# Swaps in a minibinder against a Neoroseomonas DnaA N-terminal domain-containing protein

The target is a DnaA N-terminal domain-containing protein from Neoroseomonas.

Target sequence: MSQRNLFPKGALPRGLQAGFDAFWAAYPPRRPNPRAMAEMAFARAVRDGAAPGDLVRAAEAYAAELRERGIGSEFIVHASTFLRQRRYEDYLRAPIAEAPARAAPAADIDHPLWPLLRGRLSETDFRHWIEPLRCVSIVAGAHAVLMAPNRFYRDWVRQHFDLALKAGLGVRILDIEIAEDLRA

Starting binder: PSREDREELERLSRRAERIARSLSGDEARDLRQAVRPLRSGFARAPDGEAARKILRDFDQLLDQIAR

Predicted starting complex, target first:
Amino acid sequence: MSQRNLFPKGALPRGLQAGFDAFWAAYPPRRPNPRAMAEMAFARAVRDGAAPGDLVRAAEAYAAELRERGIGSEFIVHASTFLRQRRYEDYLRAPIAEAPARAAPAADIDHPLWPLLRGRLSETDFRHWIEPLRCVSIVAGAHAVLMAPNRFYRDWVRQHFDLALKAGLGVRILDIEIAEDLRA
Amino acid sequence: PSREDREELERLSRRAERIARSLSGDEARDLRQAVRPLRSGFARAPDGEAARKILRDFDQLLDQIAR
Repeated sequence: MSQRNLFPKGALPRGLQAGFDAFWAAYPPRRPNPRAMAEMAFARAVRDGAAPGDLVRAAEAYAAELRERGIGSEFIVHASTFLRQRRYEDYLRAPIAEAPARAAPAADIDHPLWPLLRGRLSETDFRHWIEPLRCVSIVAGAHAVLMAPNRFYRDWVRQHFDLALKAGLGVRILDIEIAEDLRA
Repeated sequence: PSREDREELERLSRRAERIARSLSGDEARDLRQAVRPLRSGFARAPDGEAARKILRDFDQLLDQIAR
């Protein structure tokens, strides 16, 4: 019998061990964190429809959020609780793949509109408010159409950058529409 | 950024969450998307002036929504 367990290898069905090992490695460290309870909760979550890979991604997102916020280990929930209470679903619905704020601040902007706008608005404003837009058309001396991911982007850009965009794009009329396919 | 600036960031963040809870699920997600770069930009601001500009933008964004 192994020193860790008086029973054969964990509580997991054989097909789930690799997935659980990945989840466990991704889950933020805390003490105590009962592994056997996490194994049972993992197997149940998968039986109830969760994909093992999604659970791993959710654990990674949770760990990243806690690091970003500087959350102490005593506030990290047990992995079994994270799984049993379906807290992983919060991380599957949010854009988890976007690395928060860790991007190098000095990276050069490679965007077709940046050469036209670099003297009219800051690099920070461009990255935040303009880079997420899609340019549909520019007709010099006349009209430009941009698409925004949602109304908060559209309204902000209209309020704060209308003149800068008209001048930089060389147009008299600027339309900003919403494209649902740009939602993050 | 000063202690006062960090406290203001947290106040604005709480206000943003109150607004998000009053919105539909899709719009709450959309608002959080617009707010995220303000918070990350504050954390990486090179000096206090840059940090305070971000706080003003954050405040203006929320005021714009509240109207």

Every structure and effect described here is a computed prediction, with no experimental confirmation.

## D26W, R29D, Q33F and R44E

The first mutant changes helix 2 of the starting binder, which is the parent until a mutant improves on it. Binder Asp26 hydrogen-bonds through its backbone to target Arg183, and binder Arg29 sits near that same positive charge. Binder Gln33 touches target Tyr153 and Ala184, while Arg44 has no steady partner.

For binding, these swaps are predicted to be harmful. The binder shifts, with Phe33 against target Pro149 and Tyr153 and Glu44 against target Ala101. Trp26 and Asp29 hold nothing, and binder Asp30 loses its salt bridge to target Arg183, which may outweigh the new packing.

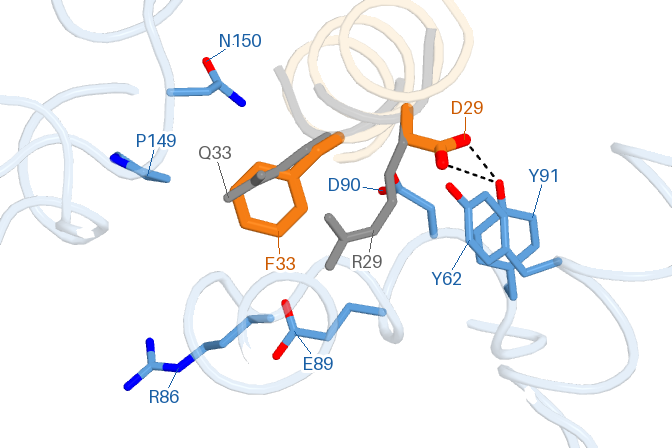
Q33F and R29D near target Pro149 and Asn150, with the parent overlaid on the new pose, old side chains gray, new ones orange and target residues blue. Dashes in these pictures mark polar contacts in a single prediction; the discussion ignores those that don't recur across predictions.

## A20L, P37F and L61F

Binder Ala20, in helix 1, has no steady target contact. Pro37 rests on target His128, and Leu61, in helix 3, on target Trp129 and Trp156.

With these swaps, predicted affinity falls. Leu20 stays unengaged, Phe37 moves to target Tyr153, and Phe61 adds target Phe152. The binder settles differently and gains packing elsewhere, but its Gln33 loses Tyr153 and the hydrogen bond to Ala184. The larger rings may win their contacts at the expense of others.

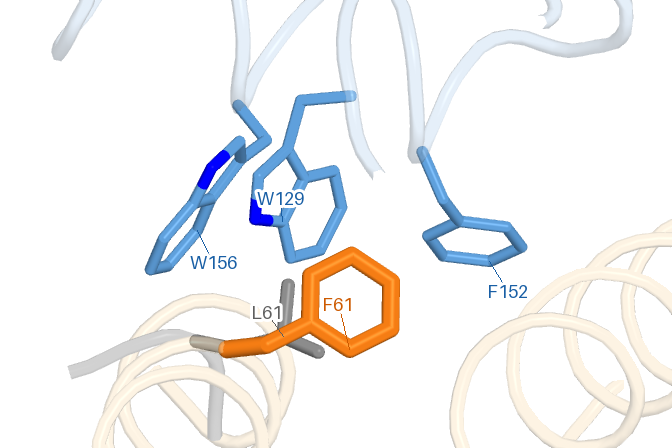
L61F with target Trp129, Phe152 and Trp156.

## A34M, L38N, S40W and D57M

Binder Ala34 touches target Tyr153 and hydrogen-bonds through its backbone to His128, where binder Leu38 also rests. Ser40 is unengaged, and Asp57 lies against target Trp156, near the like-charged Asp125.

The computed effect on binding is strongly detrimental. No reliable complex emerges, so the cause is uncertain, though methionine may be too large for the space Ala34 occupies.

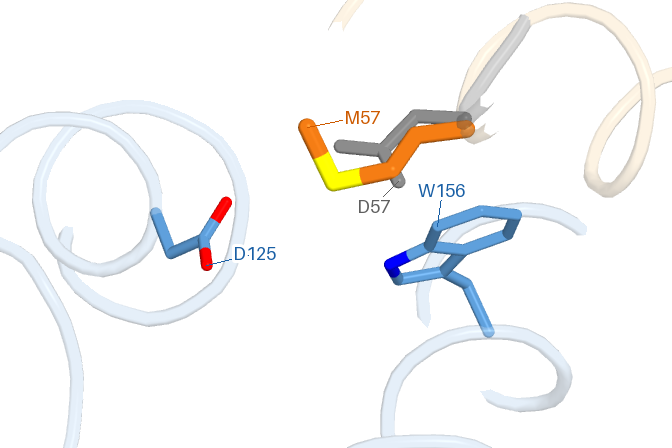
D57M overlaid on the parent's pose, with target Asp125 and Trp156.

## D26E, L38H, S40R and Q64F

Binder Asp26 meets target Arg183, Leu38 meets target His128, and Ser40 has no partner. Gln64, in helix 3, hydrogen-bonds to the backbone of target Asp155.

Introduce these swaps and the prediction is a steep decline in binding, with no dependable placement. A phenylalanine side chain cannot replace the glutamine's hydrogen bond, which is one possible cause.

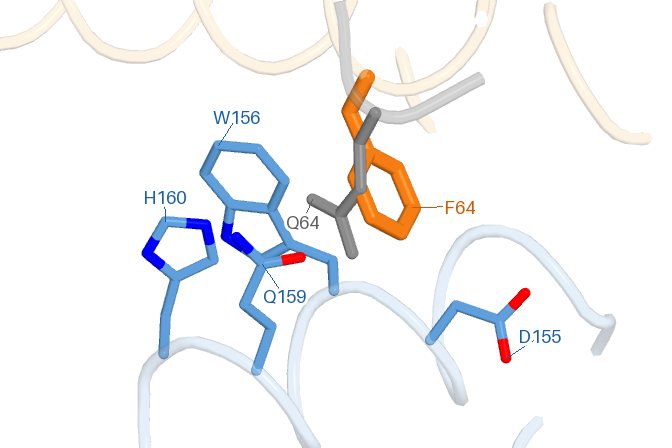
Q64F with target Asp155, Trp156, Gln159 and His160.

## L31M, Q60A and L61W

All three binder positions face target aromatics: Leu31 touches Phe152, Gln60 touches Trp156, and Leu61 touches Trp129 and Trp156.

The predicted outcome relative to the parent is a large loss. The binder's position is unresolved. Tryptophan may crowd these rings, while alanine offers Trp156 less surface.

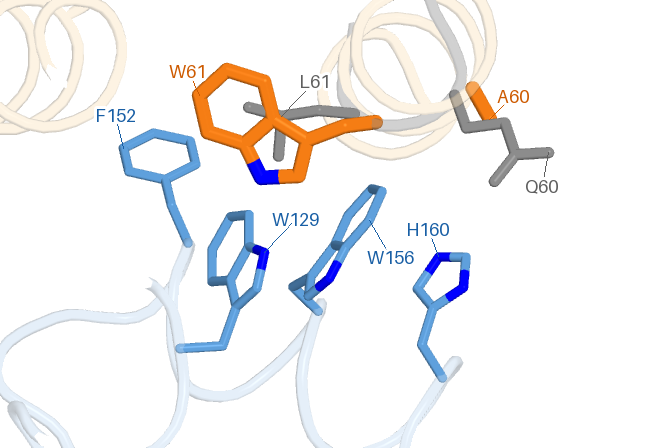
L61W and Q60A overlaid on the parent's pose, with target Trp129, Phe152, Trp156 and His160.

## D26E, A34K, P37T and Q64N

Binder Asp26 contacts target Arg183, Ala34 and Pro37 meet target His128, and Gln64 bonds to the backbone of target Asp155.

These swaps render the binder far less potent in the prediction, and no convincing complex forms. A long, charged lysine seems ill suited to Ala34's spot against target Tyr153, but its effect is not isolated.

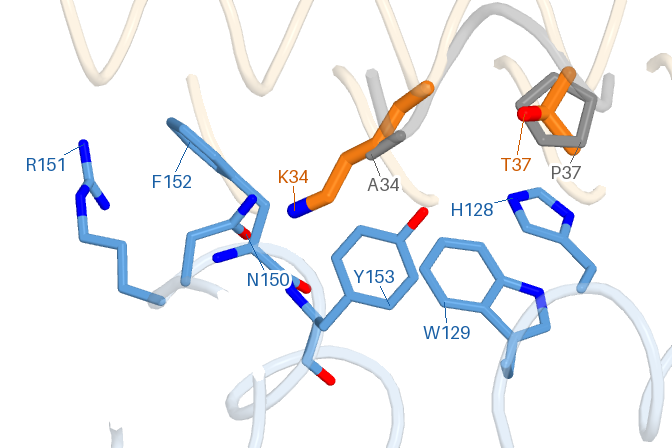
A34K and P37T overlaid on the parent's pose, with target His128, Trp129, Phe152 and Tyr153.

## R36S, D57E and Q60L

Binder Arg36 has no steady partner. Asp57 and Gln60 both lean on target Trp156, with Asp57 close to target Asp125.

For binding, the combination is predicted to be very harmful. Ser36 is unengaged, Glu57 and Leu60 keep their predecessors' neighbors, and a shift brings binder Gln64 to target Trp156 and His160. These contacts do not explain the drop.

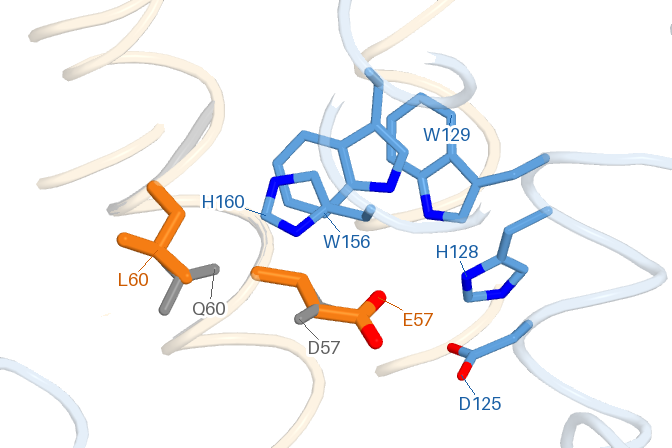
D57E and Q60L with target Asp125, Trp156 and His160, the parent overlaid on the new pose.

## R44W, D57I and L61F

Binder Arg44 is unengaged. Asp57 and Leu61 share target Trp156, and Leu61 also reaches target Trp129.

With these swaps, modelled affinity falls sharply, and the binder finds no reliable seat. Removing the acid beside target Asp125 is evidently not enough to help here. Two bulky hydrophobic groups a turn apart may fit poorly.

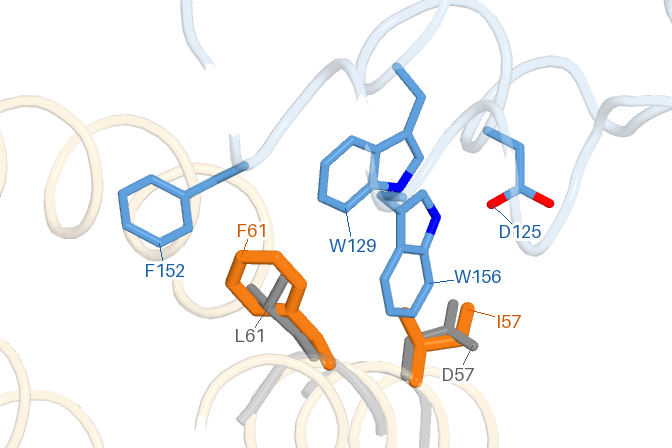
L61F and D57I overlaid on the parent's pose, with target Asp125, Trp129, Phe152 and Trp156.

## D26E, Q33D and P37M

Along binder helix 2, Asp26 touches target Arg183, Gln33 touches target Tyr153 and Ala184, and Pro37 touches target His128.

The predicted effect on binding is strongly favorable, and this mutant becomes the parent. In a shifted pose, Glu26 forms salt bridges with target Arg151 and Arg183, despite the nearby Glu180. Asp33 hydrogen-bonds to target Asn150, and Met37 nestles against target Pro132, Pro149 and Tyr153. Binder Asp30 gains a backbone bond from target Arg151, and Leu38 reaches target Trp129 as Leu61 leaves it.

The longer acid plausibly reaches the arginines better, and replacing proline may steady the helix while filling a nonpolar patch. No swap earns sole credit, and D26E also appears in two earlier losses.

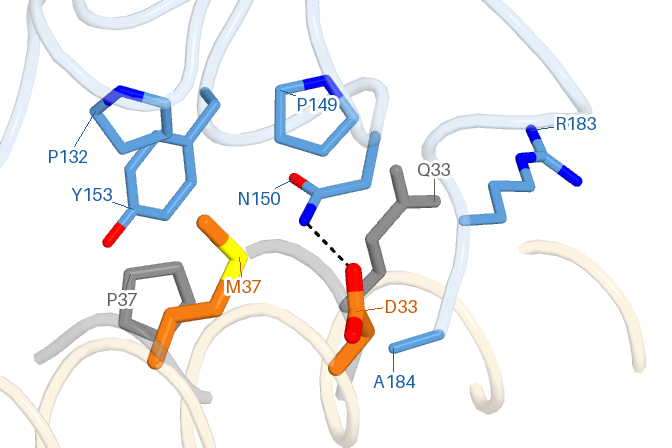
Q33D and P37M with target Pro132, Pro149, Asn150 and Tyr153, the previous parent overlaid on the new pose.

## R44P, A50V and L61N

In the new parent, Arg44 has no partner, Ala50 grazes target Thr124, and Leu61 lies on target Trp156.

Make these swaps and the prediction is a marked decline in binding, without a trustworthy complex. Proline could disrupt helix 2, and asparagine puts a polar group against an aromatic surface.

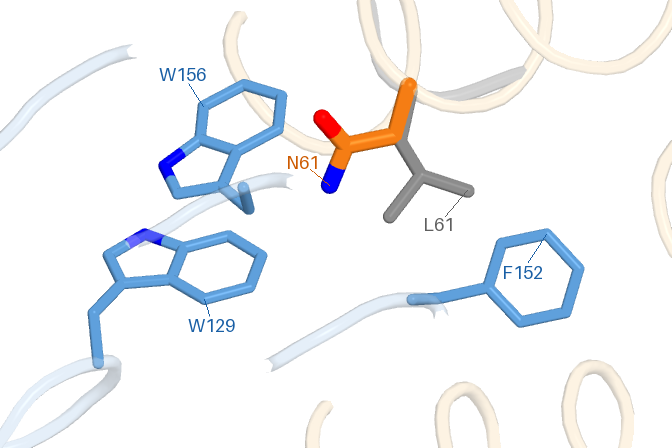
L61N overlaid on the parent's pose, with target Trp129, Phe152 and Trp156.

## M37W, I54S, D57V and Q60V

Binder Met37 fills the patch at target Pro132, Pro149 and Tyr153, and Ile54 brushes target Thr124 and His128. Asp57 now hydrogen-bonds to target Trp129 and shares Trp156 with Gln60.

Against the parent, the computed outcome is a heavy loss, with the pose undetermined. Valine cannot supply Asp57's side-chain hydrogen bond, and tryptophan may overfill the methionine's site.

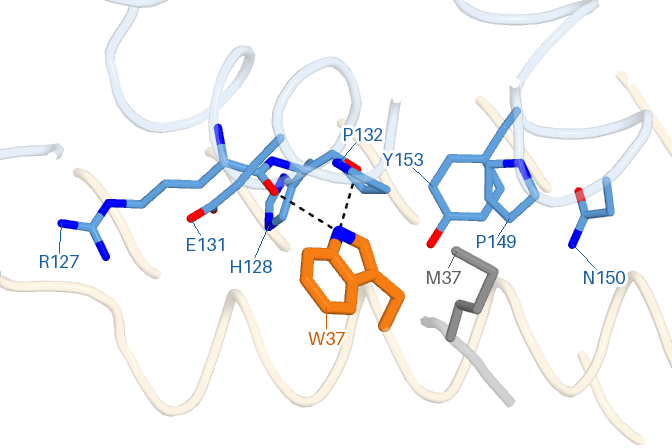
M37W with target His128, Pro132, Pro149 and Tyr153.

## E26S, R29A and A50L

Binder Glu26 pairs with target Arg151 and Arg183, Arg29 sits near Arg183, and Ala50 lightly touches target Thr124.

These swaps leave the binder much less potent by prediction. Leu50 rests on Thr124, but Ser26 and Ala29 make no steady contact. Losing the salt bridges probably costs more than removing a like charge saves.

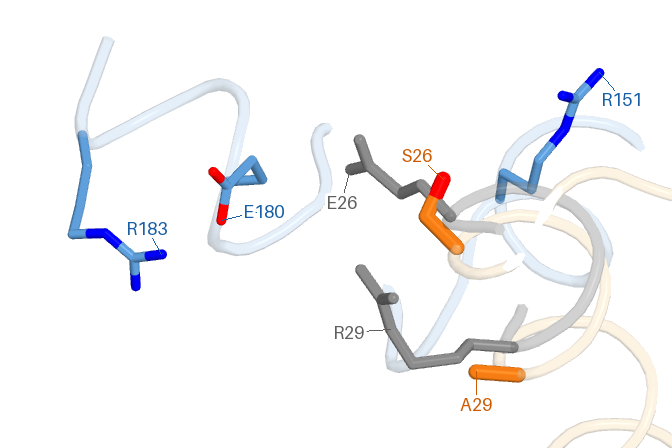
E26S and R29A with target Arg151, Glu180 and Arg183.

## E27Q, R44Y, Q60N and I65L

Binder Glu27 forms a salt bridge with target Arg151, and Arg44 is unengaged. Gln60 touches target Trp156, and Ile65 touches target Phe152.

For predicted binding, this set is very harmful. Asn60 and Leu65 keep those partners and Tyr44 finds none, while Gln27 only skims target Arg151 and Phe152. Binder Asp30 and Asp33 lose hydrogen bonds too, suggesting that neutralizing Glu27 loosens the surrounding polar network.

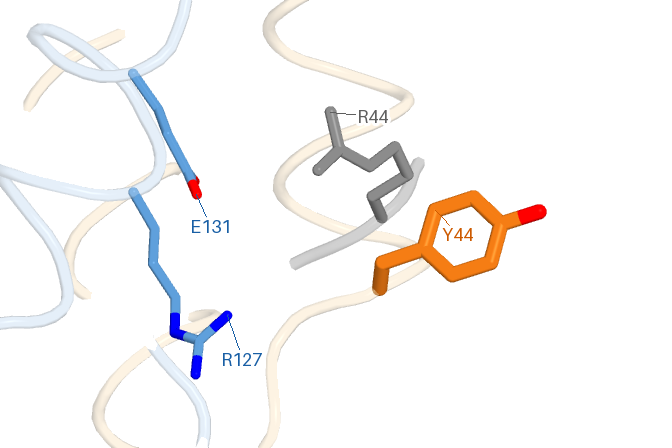
R44Y with target Arg127 and Glu131.

## D30E, R36E, I54L and D57E

Binder Asp30 sits against target Asn150, Arg151 and Phe152, forming salt bridges with Arg151 and Arg183. Arg36 grazes target Ala184, Ile54 grazes target Thr124 and His128, and Asp57 bonds to target Trp129.

With these swaps, predicted affinity drops steeply, and no credible pose remains. Both lengthened acids keep their charge, so geometry may matter at these positions, though the charge reversal at 36 could also contribute.

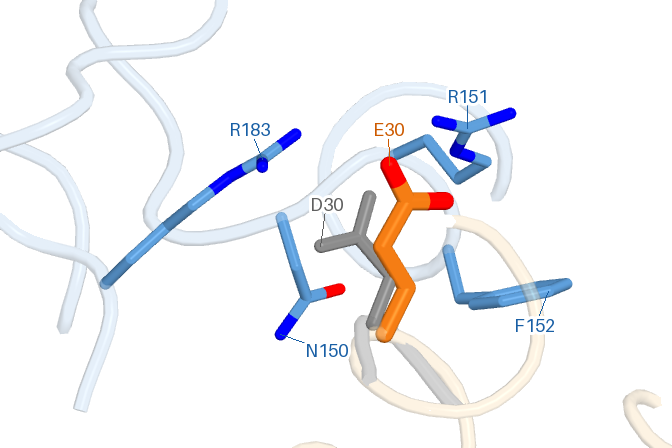
D30E overlaid on the parent's pose, with target Asn150, Arg151, Phe152 and Arg183.

## E27R, A34K, R36Q and Q60F

Binder Glu27 pairs with target Arg151, Ala34 touches target Tyr153, Arg36 brushes target Ala184, and Gln60 touches target Trp156.

The modelled effect on binding is severely detrimental, with no reliable arrangement. Arginine at 27 would probably repel target Arg151, and lysine at 34 may again lack room.

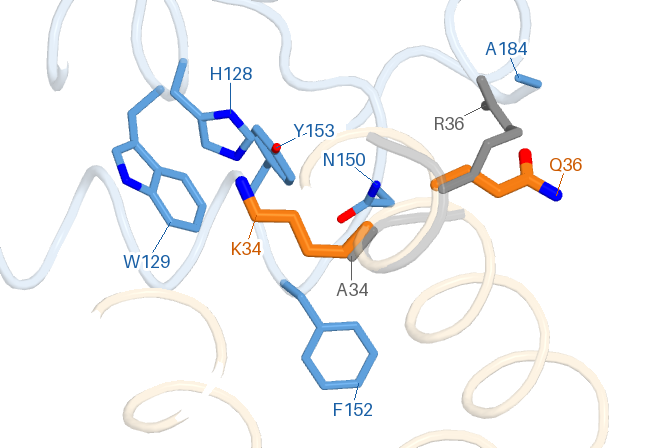
A34K and R36Q overlaid on the parent's pose, with target His128, Tyr153 and Ala184.

## S22R, L38H, S40R and L61M

Binder Ser22 and Ser40 have no steady partners. Leu38 lies on target His128 and Trp129, and Leu61 on target Trp156.

Introduce these swaps and the prediction is improved binding, making this mutant the parent. His38 keeps both neighbors and adds a hydrogen bond to target His128, while Met61 spans target Trp129, Phe152 and Trp156. Neither new arginine engages the target. Binder Arg36 gains a bond to the backbone of target Ala184 and Ile54 settles on His128, though Ala34 leaves Tyr153.

Flexible methionine may fit among the rings more easily than phenylalanine or tryptophan. L38H and S40R also appear in an earlier loss, so accompanying swaps or the parent must matter.

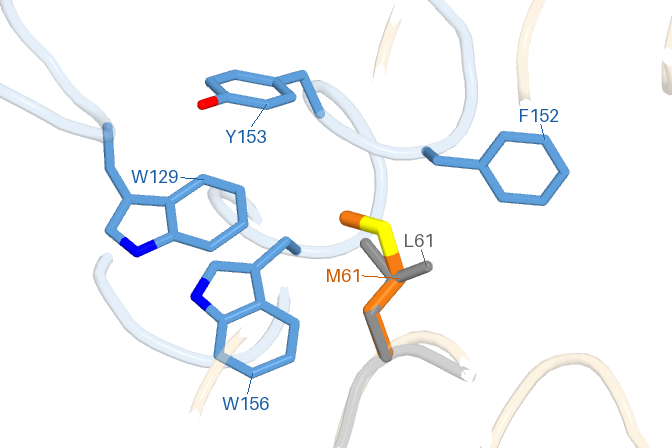
L61M with target Trp129, Phe152, Tyr153 and Trp156, the previous parent overlaid on the new pose.

## D30Q, G41H and D57V

Binder Asp30 pairs with target Arg151 and Arg183, Gly41 just touches target His128, and Asp57 bonds to target Trp129 while resting on Trp156.

The predicted outcome relative to the parent is a large loss, and the complex is unresolved. Giving up both acids likely costs their salt bridges and hydrogen bonding, and histidine may not fit where glycine does.

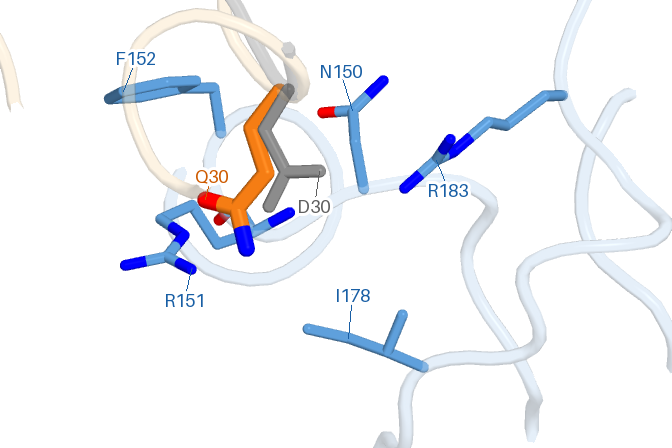
D30Q overlaid on the parent's pose, with target Asn150, Arg151, Phe152 and Arg183.

## The resulting design and what the target wants

The best design carries S22R, D26E, Q33D, P37M, L38H, S40R and L61M. Its interface is modelled with confidence, and it is predicted to bind far better than the start.

Final binder: PSREDREELERLSRRAERIARRLSGEEARDLRDAVRMHRRGFARAPDGEAARKILRDFDQMLDQIAR

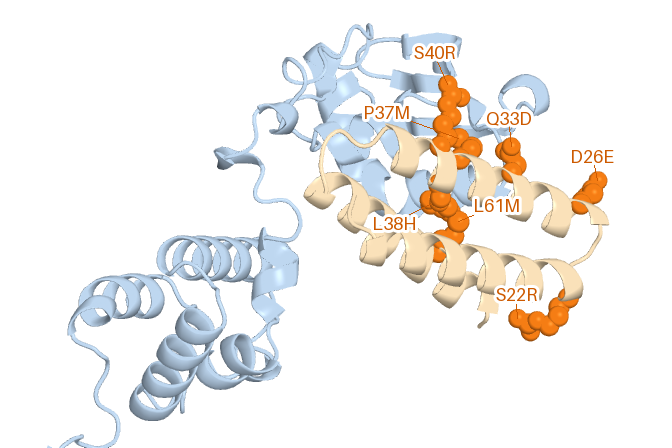
The whole final complex, with the target pale blue, the binder pale orange and side chains that differ from the start as orange spheres.

On binder helix 2, the predictions favor a cluster of acids. Glu26, Glu27 and Asp30 all pair with target Arg151, Asp30 also pairs with Arg183, and Asp33 hydrogen-bonds to Asn150. Binder Arg29 complements them by pairing with target Glu180. Farther along, flexible, nonpolar Met37 suits target Pro132, Pro149 and Tyr153, and His38 offers both packing and a hydrogen bond to target His128.

The target's aromatic face, made of Trp129, Phe152 and Trp156, favors medium-sized hydrophobic side chains: Met61, with Leu31 and Ile65 on Phe152. Polar binder residues line its edge. Lys53 pairs with target Asp125, Asp57 bonds to Trp129, Gln60 to His160 and Gln64 to Gln159.

Because every mutant combines swaps, the cautions for single positions are inferences. The predictions argue against removing or reversing the charges at binder positions 26, 27 and 30, lengthening Asp30, enlarging Ala34, or putting aromatic rings at 37 or 61. They also favor leaving Gln60 and Asp57 alone. Although Asp57 sits near a like charge, every mutant that replaces it is predicted to bind far worse.